The antibody Fv covers a patch of 6,7-dimethyl-8-ribityllumazine synthase where several helices meet their neighboring loops, presenting a mixture of nonpolar, polar and charged side chains.

Target: MRFAIVRSRFNAPITQALLDGARRGFADAKIESDLVDDYEVPGAFELPVAALWLAQTKKYNAIVCLGCVVRGQTPHFEYVAREAARGIADVALRTGTPVMFGVLTTDTLEQAQARADAAGASASSHAEAQTRSNKGYEAAQSAVDMALLRRKFDI

Starting design: VH: QVQLVQSGAEVVKPGASVKVSCKASGYTFTRNFIHWVRQAPGQGLEWIGSIFPKYNYKNYAQKFQGRATLTVDTSISTAYMELSRLRSDDTAVYYCTRVKWLEFYITDVWGKGTTVTVSS VL: DIVMTQTPLSLSVTPGQPASISCKSSQSLFNLYGPAQLSWYLQKPGQSPQSLIYKISNRFSGVPDRFSGSGSGTDFTLKISRVEAEDVGVYYCGQIDESTLTFGSGTKVEIK

Structure prediction before any mutation:
């Protein structure tokens, strides 16, 4: 199975950590690293169109979109976040290719950092570990799950 | 007070490497960028690259790709810039500078510079 | 790659008179995700650069109010309302994005 990751450049320290998490997620799911292709876009608003282009190639079993939008960084927070979520879902429905929403939309940058940390690195608590879970890791695991589910339908 | 303290002047021969250090204090080292900028005698400012310590996220100017290596030691809040295969036109003052990512995303604190002289 | 073009390359000013420095980018610095990250720096003789202005028009702490920045799109300006002897040096504009920092060529300001 082959996968694509589309990462937004805006908030690069966070989105790079999400990318690293996603690659760990694919590796833990036994996907060879050369079967995962990386692509970059300016920001979360561009994720849907890039996902559409990749889905239209028919080369990918699932696509992971990674981004980070924090309230207060841009006056456009509300519609950037909403359009990214709506557009990503629309691409999946239109193309039949699973497209995972690995975009952080948070009130603070610290909240985004906590969601981009290594999963399970803290030994303090289950609730704290989930708060610090890597959204990119989770998205990659879900991408594999959705790709396998789709395969059951022989589509 | 936020400070960036750089290592002392270096005189090196062509073909060798140099490693400049930049020790940070007075702020959270891991959550801000360090950028490296150089200035040859009589010339303007030239960007070399950047590093974000927490995620080891690095970028290099195309001119320095393959020659410059940026690293950090978070235990002592220190960033390093190594430049290999030195030439005479690498003679410059090398600066580290902090970029506050969270609030301004611009350069706000500069080191005093490290003079590197490449002499045959 | 964004190119930052400064004019003039040098400027000779009578003390107490205004000065104006232009910085033009090769492409719009418009950013859907935030304000343009256009900054101004001063390098006094024999010193490291110091930051003056961030986000086009915001002064850093300790920067006198005679310094002001303005502009949008591709065209940006630093103004000094009354040049003083301590203002001599080379002024740089700079653009920073998520991963790169690009400088203009510099404008040398001297006192007549």
């Amino acid at each position: 199975m082959r996968f694509a990751i589309v990462r937004s450049r805006f908030n690069a320290p966070i989105t790079q950590a999400l990318l690293d998490g996603a690659r760990r997620g694919f590796a833990d799911a036994k996907i060879e690293s050369d079967l995962v292709d990386d692509y970059e876009v300016p920001g979360a608003f561009e994720l849907p169109v890039a996902a559409l282009w990749l889905a239209q190639t028919k080369k990918y079993n699932a696509i992971v979109c990674l981004g980070c939008v924090v309230r207060g960084q841009t006056p456009h927070f509300e519609y950037v976040a909403r359009e990214a979520a709506r557009g990503i879902a629309d691409v999946a429905l239109r193309t039949g290719t699973p497209v995972m929403f690995g975009v952080l939309t948070t009130d603070t940058l610290e909240q985004a950092q906590a969601r981009a940390d290594a999963a399970g690195a803290s030994a303090s608590s289950h609730a704290e570990a989930q708060t610090r879970s890597n959204k990119g890791y989770e998205a990659a695991q879900s991408a594999v799950d959705m790709a396998l589910l789709r395969r059951k339908f022989d589509i | 007070q936020v400070q960036l303290v750089q290592s002392g002047a270096e005189v090196v021969k062509p073909g060798a490497s140099v490693k400049v250090s930049c020790k940070a204090s007075g702020y959270t080292f891991t959550r801000n960028f360090i950028h490296w900028v150089r200035q040859a005698p009589g010339q303007g400012l030239e960007w070399i690259g950047s590093i974000f310590p927490k995620y080891n996220y690095k970028n290099y100017a195309q001119k320095f790709q393959g020659r410059a290596t940026l690293t950090v030691d978070t235990s002592i809040s220190t960033a390093y810039m190594e430049l290999s295969r030195l030439r005479s036109d690498d003679t410059a003052v090398y600066y580290c500078t902090r970029v506050k990512w969270l609030e301004f995303y611009i350069t706000d604190v500069w080191g005093k510079g490290t003079t590197v002289t490449v002499s045959s | 790659d964004i190119v930052m073009t400064q004019t003039p390359l040098s400027l000779s000013v009578t003390p107490g008179q205004p000065a104006s420095i232009s910085c033009k980018s090769s492409q719009s610095l418009f950013n859907l995700y935030g304000p343009a990250q256009l900054s101004w720096y001063l390098q006094k003789p024999g010193q490291s650069p110091q930051s003056l202005i961030y986000k086009i028009s915001n002064r850093f702490s300790g920067v006198p109010d005679r310094f002001s920045g303005s502009g949008s799109g591709t065209d940006f300006t630093l103004k000094i309302s009354r040049v003083e002897a301590e203002d001599v040096g080379v002024y740089y504009c700079g653009q920073i994005d998520e991963s790169t920092l690009t400088f203009g060529s510099g404008t040398k300001v001297e006192i007549k």

HC and LC mark the binder's heavy and light chains, and numbering runs sequentially along each chain. At the outset, HC CDR-H2 and CDR-H3 flank the target helix bearing P13, while LC CDR-L1 reaches toward target F45 and V80. All structures and effects described here are computed, and real binding may differ.

## Round 1: HC 54, LC 33

Predicted binding, given HC K54→R and LC Y33→H, drops. HC K54 forms a salt bridge with target D117. LC Y33 lies against target F10, G43, F45 and V80, hydrogen-bonding to E46 and the F45 backbone. The variant cannot be placed reliably, but arginine keeps the charge, so I suspect the shorter histidine. Both replacements are dropped.

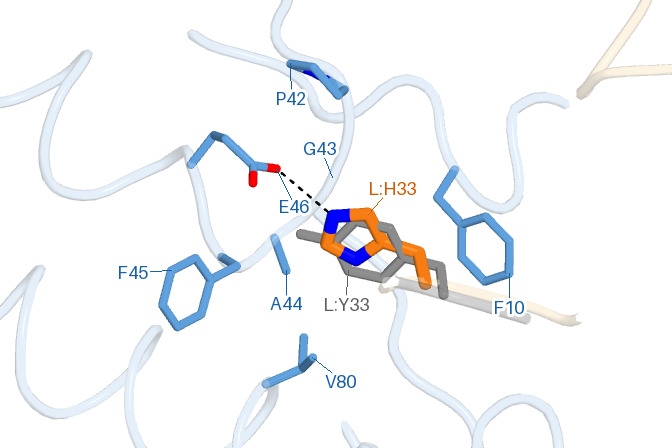
LC Y33→H near target F10, F45, E46 and V80, with the old side chain gray, the new one orange and target residues blue. The close-ups each come from a single predicted structure, whose polar contacts are dashed; only those that persist from model to model count as bonds in the text.

## Round 2: HC 52 and 57, LC 32

Judged against the best design so far, the modelled hold with HC F52→V, HC Y57→K and LC L32→I is far looser. The original residues cover, respectively, target P13; A12 and Q16; and F45, H76, Y79 and V80. No dependable complex emerges. Losing both CDR-H2 rings plausibly costs the most.

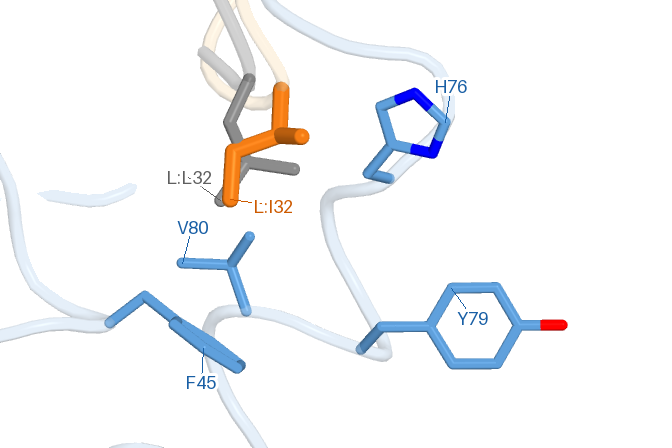
LC L32→I beside target F45, H76, Y79 and V80.

## Round 3: HC 55, LC 33

Our model suggests that HC Y55→W with LC Y33→M greatly hinders recognition. HC Y55 rests on target P13 and A17, where tryptophan may be too bulky, and methionine lacks the hydrogen-bonding hydroxyl of LC Y33. With the binding mode uncertain, either could be responsible.

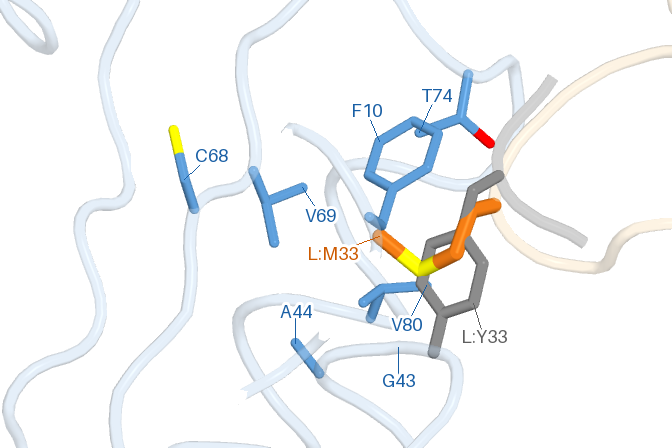
LC Y33→M among target F10, G43, T74 and V80.

## Round 4: HC 52 and 57

With HC F52→L and HC Y57→K, predicted binding comes out much weaker, and no clear placement is found. LC L32 is intact this time, so the CDR-H2 changes suffice for a large loss. Target A12, P13 and Q16 seem to prefer flat rings against them.

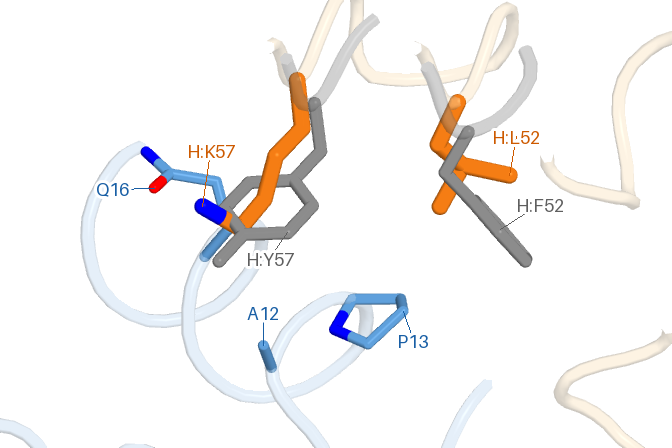
HC Y57→K and F52→L by target A12, P13 and Q16.

## Round 5: HC 55 and 101

Expected binding, given HC Y55→W and HC W101→I, falls sharply. HC W101, in CDR-H3, spans target N11, P13, I14 and L109, a surface that isoleucine is probably too small to cover. The new contacts are unresolved, however, and tryptophan at HC 55 remains a suspect.

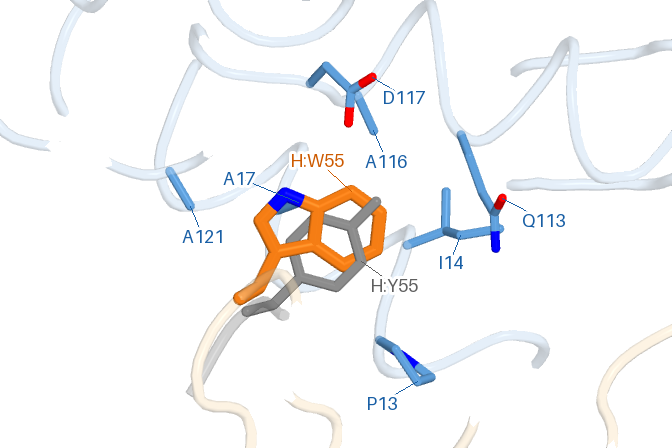
HC Y55→W near target P13, I14, A17 and Q113.

## Round 6: HC 31, 52 and 57

The variant carrying HC R31→Y, HC F52→L and HC Y57→V has a far looser predicted hold. It replaces the arginine that hydrogen-bonds to target Q113 and again removes both rings over A12 and P13. There is no trustworthy structure to inspect, but valine does not rescue the combination.

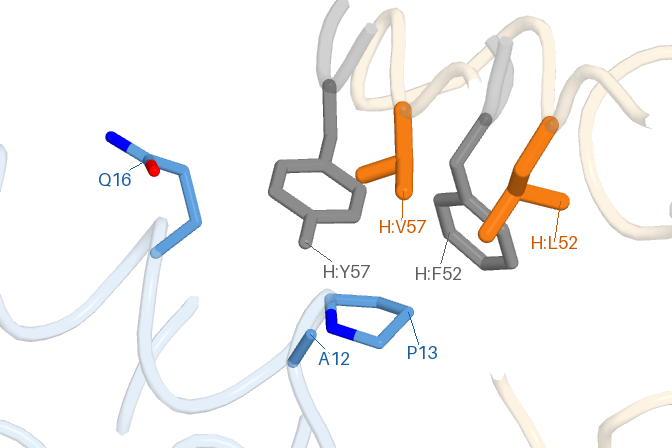
HC Y57→V and F52→L beside target A12, P13 and Q16.

## Round 7: HC 54, LC 32

The model suggests that HC K54→N with LC L32→T leaves recognition about unchanged. Asparagine loses the salt bridge to target D117, and threonine only grazes H76. Meanwhile HC Y57 picks up target P13 and HC F104 reaches F10, perhaps compensating. The starting design remains the best so far.

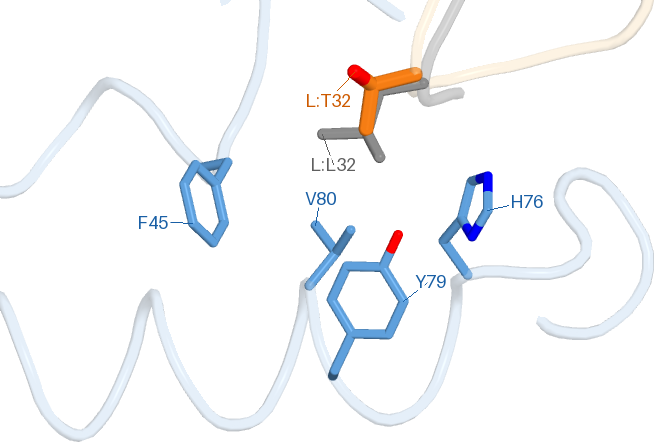
LC L32→T near target F45, H76, Y79 and V80.

## Round 8: HC 55 and 104

With HC Y55→F and HC F104→M, computed binding comes out stronger. HC F55 keeps target P13 and A17 and adds I14, Q113 and A116; without a hydroxyl, the ring may settle more easily between these helices. HC F104 had no steady contact, whereas the flexible methionine reaches target F10 and Q73. HC Y57 gains target P13, though LC L32 loses Y79. Both replacements are carried forward, and either may account for the gain.

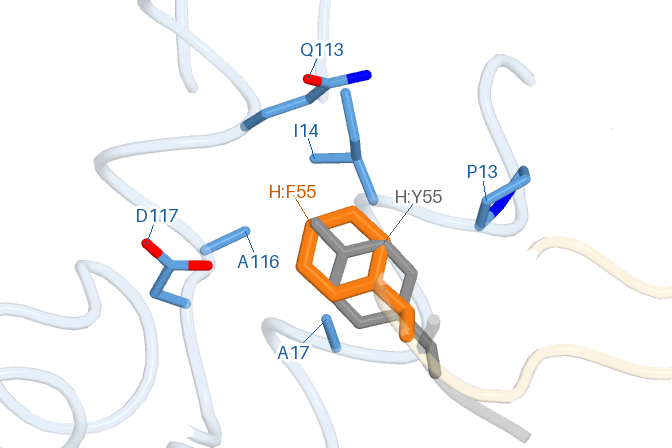
HC Y55→F among target P13, I14, A17, Q113 and A116.

## Round 9: LC 33 and 98

Modelled binding, given LC Y33→S and LC E98→D, declines. Serine retains only target F10, losing the hydrogen bonds to F45 and E46, and neighboring LC L32 lets go of H76 and V80. In CDR-L3, aspartate trades glutamate's contact with target F10 for glancing ones along R9 to P13. Both side chains look too short, and neither is kept.

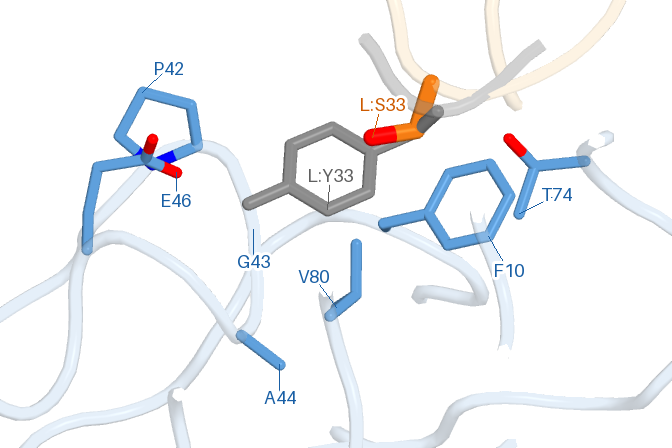
LC Y33→S near target F10, G43, E46 and V80.

## Round 10: HC 55, LC 33

Against the best design so far, the expected hold with HC F55→M and LC Y33→D is much looser. The model cannot settle on a complex. Methionine removes the ring beside target P13 and I14, while aspartate would bring a negative charge near target E46 and into largely nonpolar surroundings.

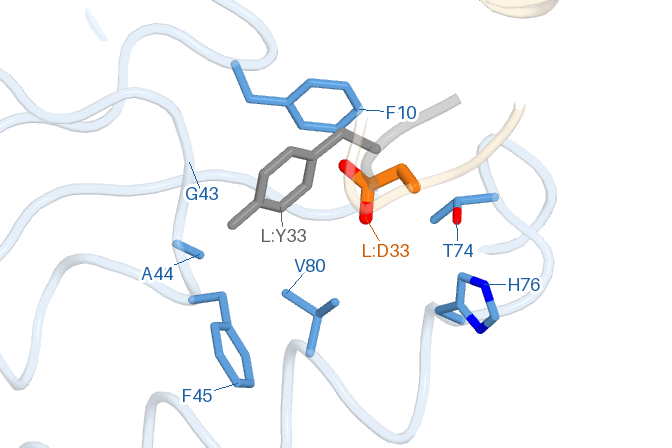
LC Y33→D among target F10, G43, F45 and V80.

## Round 11: HC 101 and 102

Our model suggests that HC W101→Y with HC L102→S enhances recognition. Tyrosine covers the same target residues as tryptophan, N11, P13, I14 and L109, and adds a hydrogen bond to N11. Serine merely brushes target L109, which leucine had lain against. The hydrogen bond is the likelier benefit, although the two are not tested separately. Both are kept.

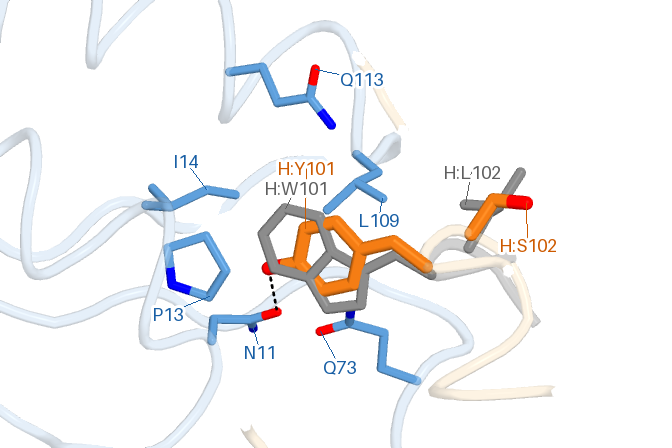
HC W101→Y and L102→S by target N11, P13, I14 and L109.

## Round 12: HC 32 and 54, LC 32

With HC N32→D, HC K54→R and LC L32→F, predicted binding comes out stronger. HC K54 by now contacts only target Q113; arginine's broad guanidinium group adds salt bridges to E110 and D117. LC F32 gives up target F45 but covers H76, Y79 and V80, with a backbone hydrogen bond to H76, and LC Y33 gains one to T74. HC 32 makes no steady contact either way. All three go forward, and arginine's showing here further implicates histidine in round 1.

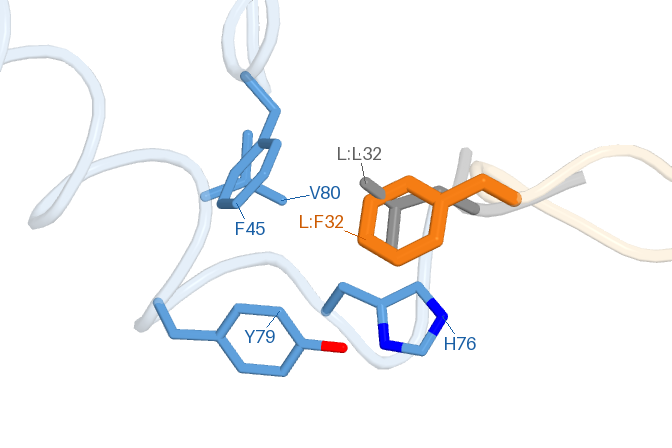
LC L32→F beside target F45, H76, Y79 and V80.

## Round 13: HC 57 and 101

Computed binding, given HC Y57→R and HC Y101→G, drops steeply, and the binder's position becomes uncertain. Both tyrosines border target P13. Glycine removes the side chain bonding to N11 and covering I14 and L109, and arginine probably fits less well over A12.

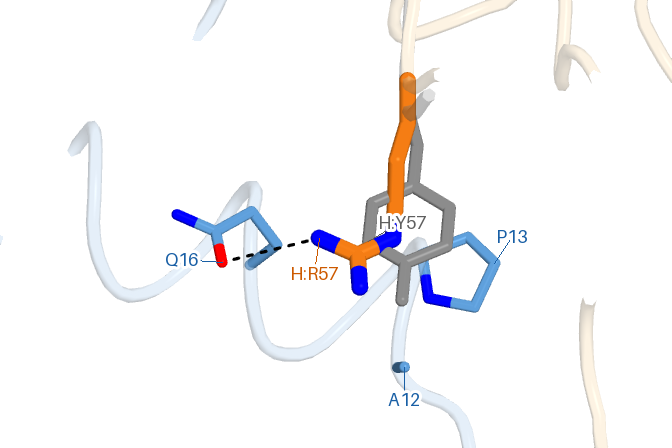
HC Y57→R near target A12, P13 and Q16.

## Round 14: HC 54 and 55

With HC R54→K and HC F55→L, the predicted hold is looser than for the best design so far. Lysine loses the salt bridges to target E110 and D117, although HC R31 now pairs with E110. Leucine keeps target P13 and I14 but not A17, Q113, A116 or D117, apparently unable to span both helices.

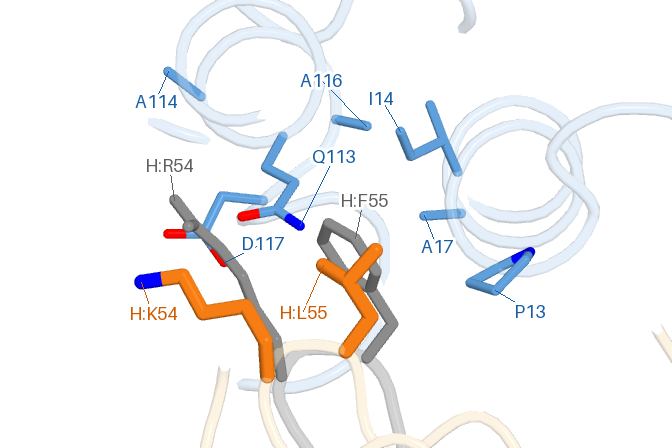
HC F55→L and R54→K by target P13, I14, Q113 and D117.

## Round 15: HC 54, LC 56

The model suggests that HC R54→G with LC I56→V hinders recognition. LC 56, in CDR-L2, has no steady target contact before or after, so the loss probably comes from removing arginine's salt bridges. HC R31 again takes up target E110, seemingly without making up the difference.

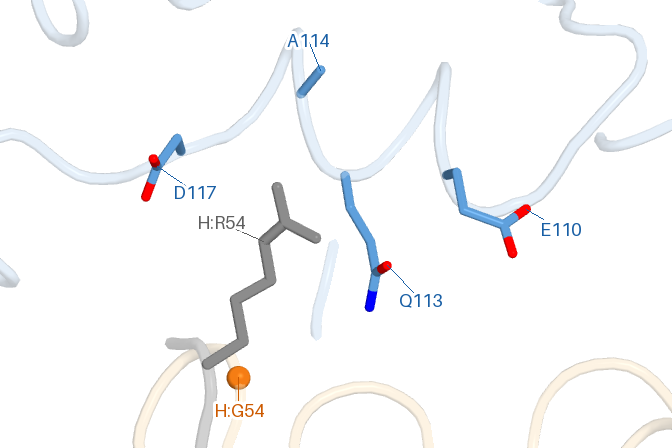
HC R54→G near target E110, Q113 and D117.

## Round 16: HC 54, 101 and 104

With HC R54→Y, HC Y101→W and HC M104→Q, expected binding comes out weaker. HC Y54 hydrogen-bonds to target D117 but cannot form salt bridges, leaving E110 to HC R31. Tryptophan loses the hydrogen bond to target N11, and glutamine leaves F10 and Q73. LC Y33 also loses target T74, and LC E98 loses A12. Any of these losses could contribute.

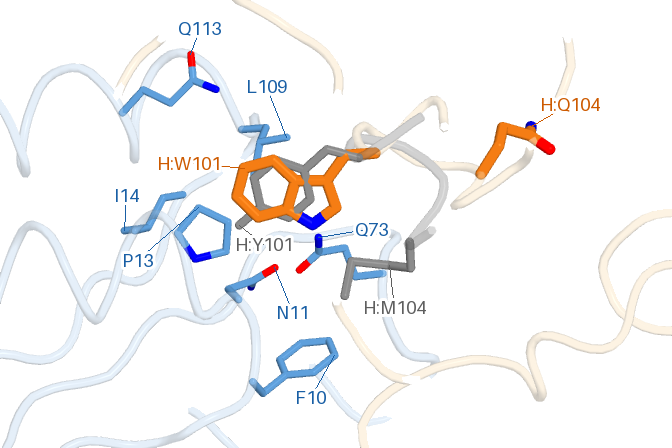
HC Y101→W and M104→Q among target F10, N11, P13 and Q73.

## Round 17: HC 52 and 101, LC 32

Predicted binding, given HC F52→I, HC Y101→L and LC F32→L, falls markedly. HC I52 only skims target P13 and Q113, and HC L101 retains just L109. LC L32 exchanges target Y79 for F45, while HC R54 loses E110, LC Y33 loses T74 and LC E98 loses R9. Since earlier designs accommodate LC L32, uncovering target P13 is the likelier cause.

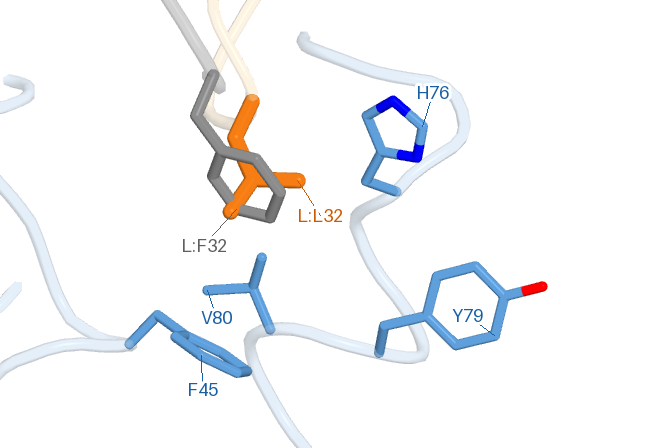
LC F32→L beside target F45, H76, Y79 and V80.

## What this target wants

The best design overall comes from round 12, with a confidently modelled interface and predicted binding far stronger than at the start. It carries HC N32→D, K54→R, Y55→F, W101→Y, L102→S and F104→M, plus LC L32→F.

Final design: VH: QVQLVQSGAEVVKPGASVKVSCKASGYTFTRDFIHWVRQAPGQGLEWIGSIFPRFNYKNYAQKFQGRATLTVDTSISTAYMELSRLRSDDTAVYYCTRVKYSEMYITDVWGKGTTVTVSS VL: DIVMTQTPLSLSVTPGQPASISCKSSQSLFNFYGPAQLSWYLQKPGQSPQSLIYKISNRFSGVPDRFSGSGSGTDFTLKISRVEAEDVGVYYCGQIDESTLTFGSGTKVEIK

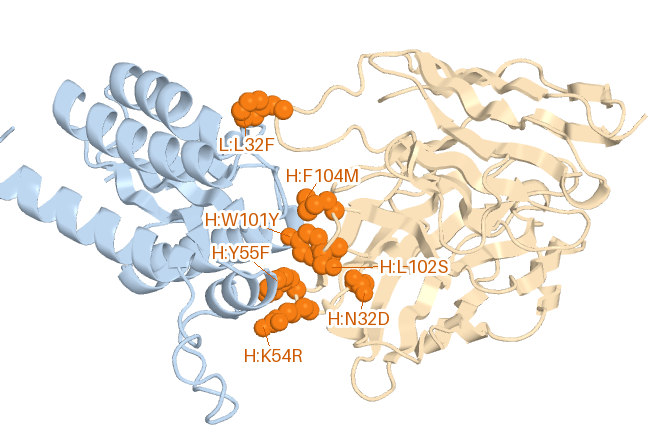
The whole final complex, with the target pale blue, the binder pale orange and side chains that differ from the start as orange spheres.

The predictions favor a cluster of aromatic rings around target P13: HC F33, F52, F55, Y57 and Y101, the last also hydrogen-bonding to N11. They favor arginine at HC 54 for the acidic pair E110 and D117, and methionine at HC 104 for F10 and Q73. On the light chain, they favor LC F32 against target H76, Y79 and V80, and LC Y33 bonding to E46 and the F45 backbone. LC E98 supplies a salt bridge to target R9.

The combinations to avoid, according to the model, are those that replace LC Y33, trade the rings around target P13 for aliphatic or charged side chains, or enlarge HC 55 to tryptophan. Because replacements always come in groups, each single-position preference remains an inference.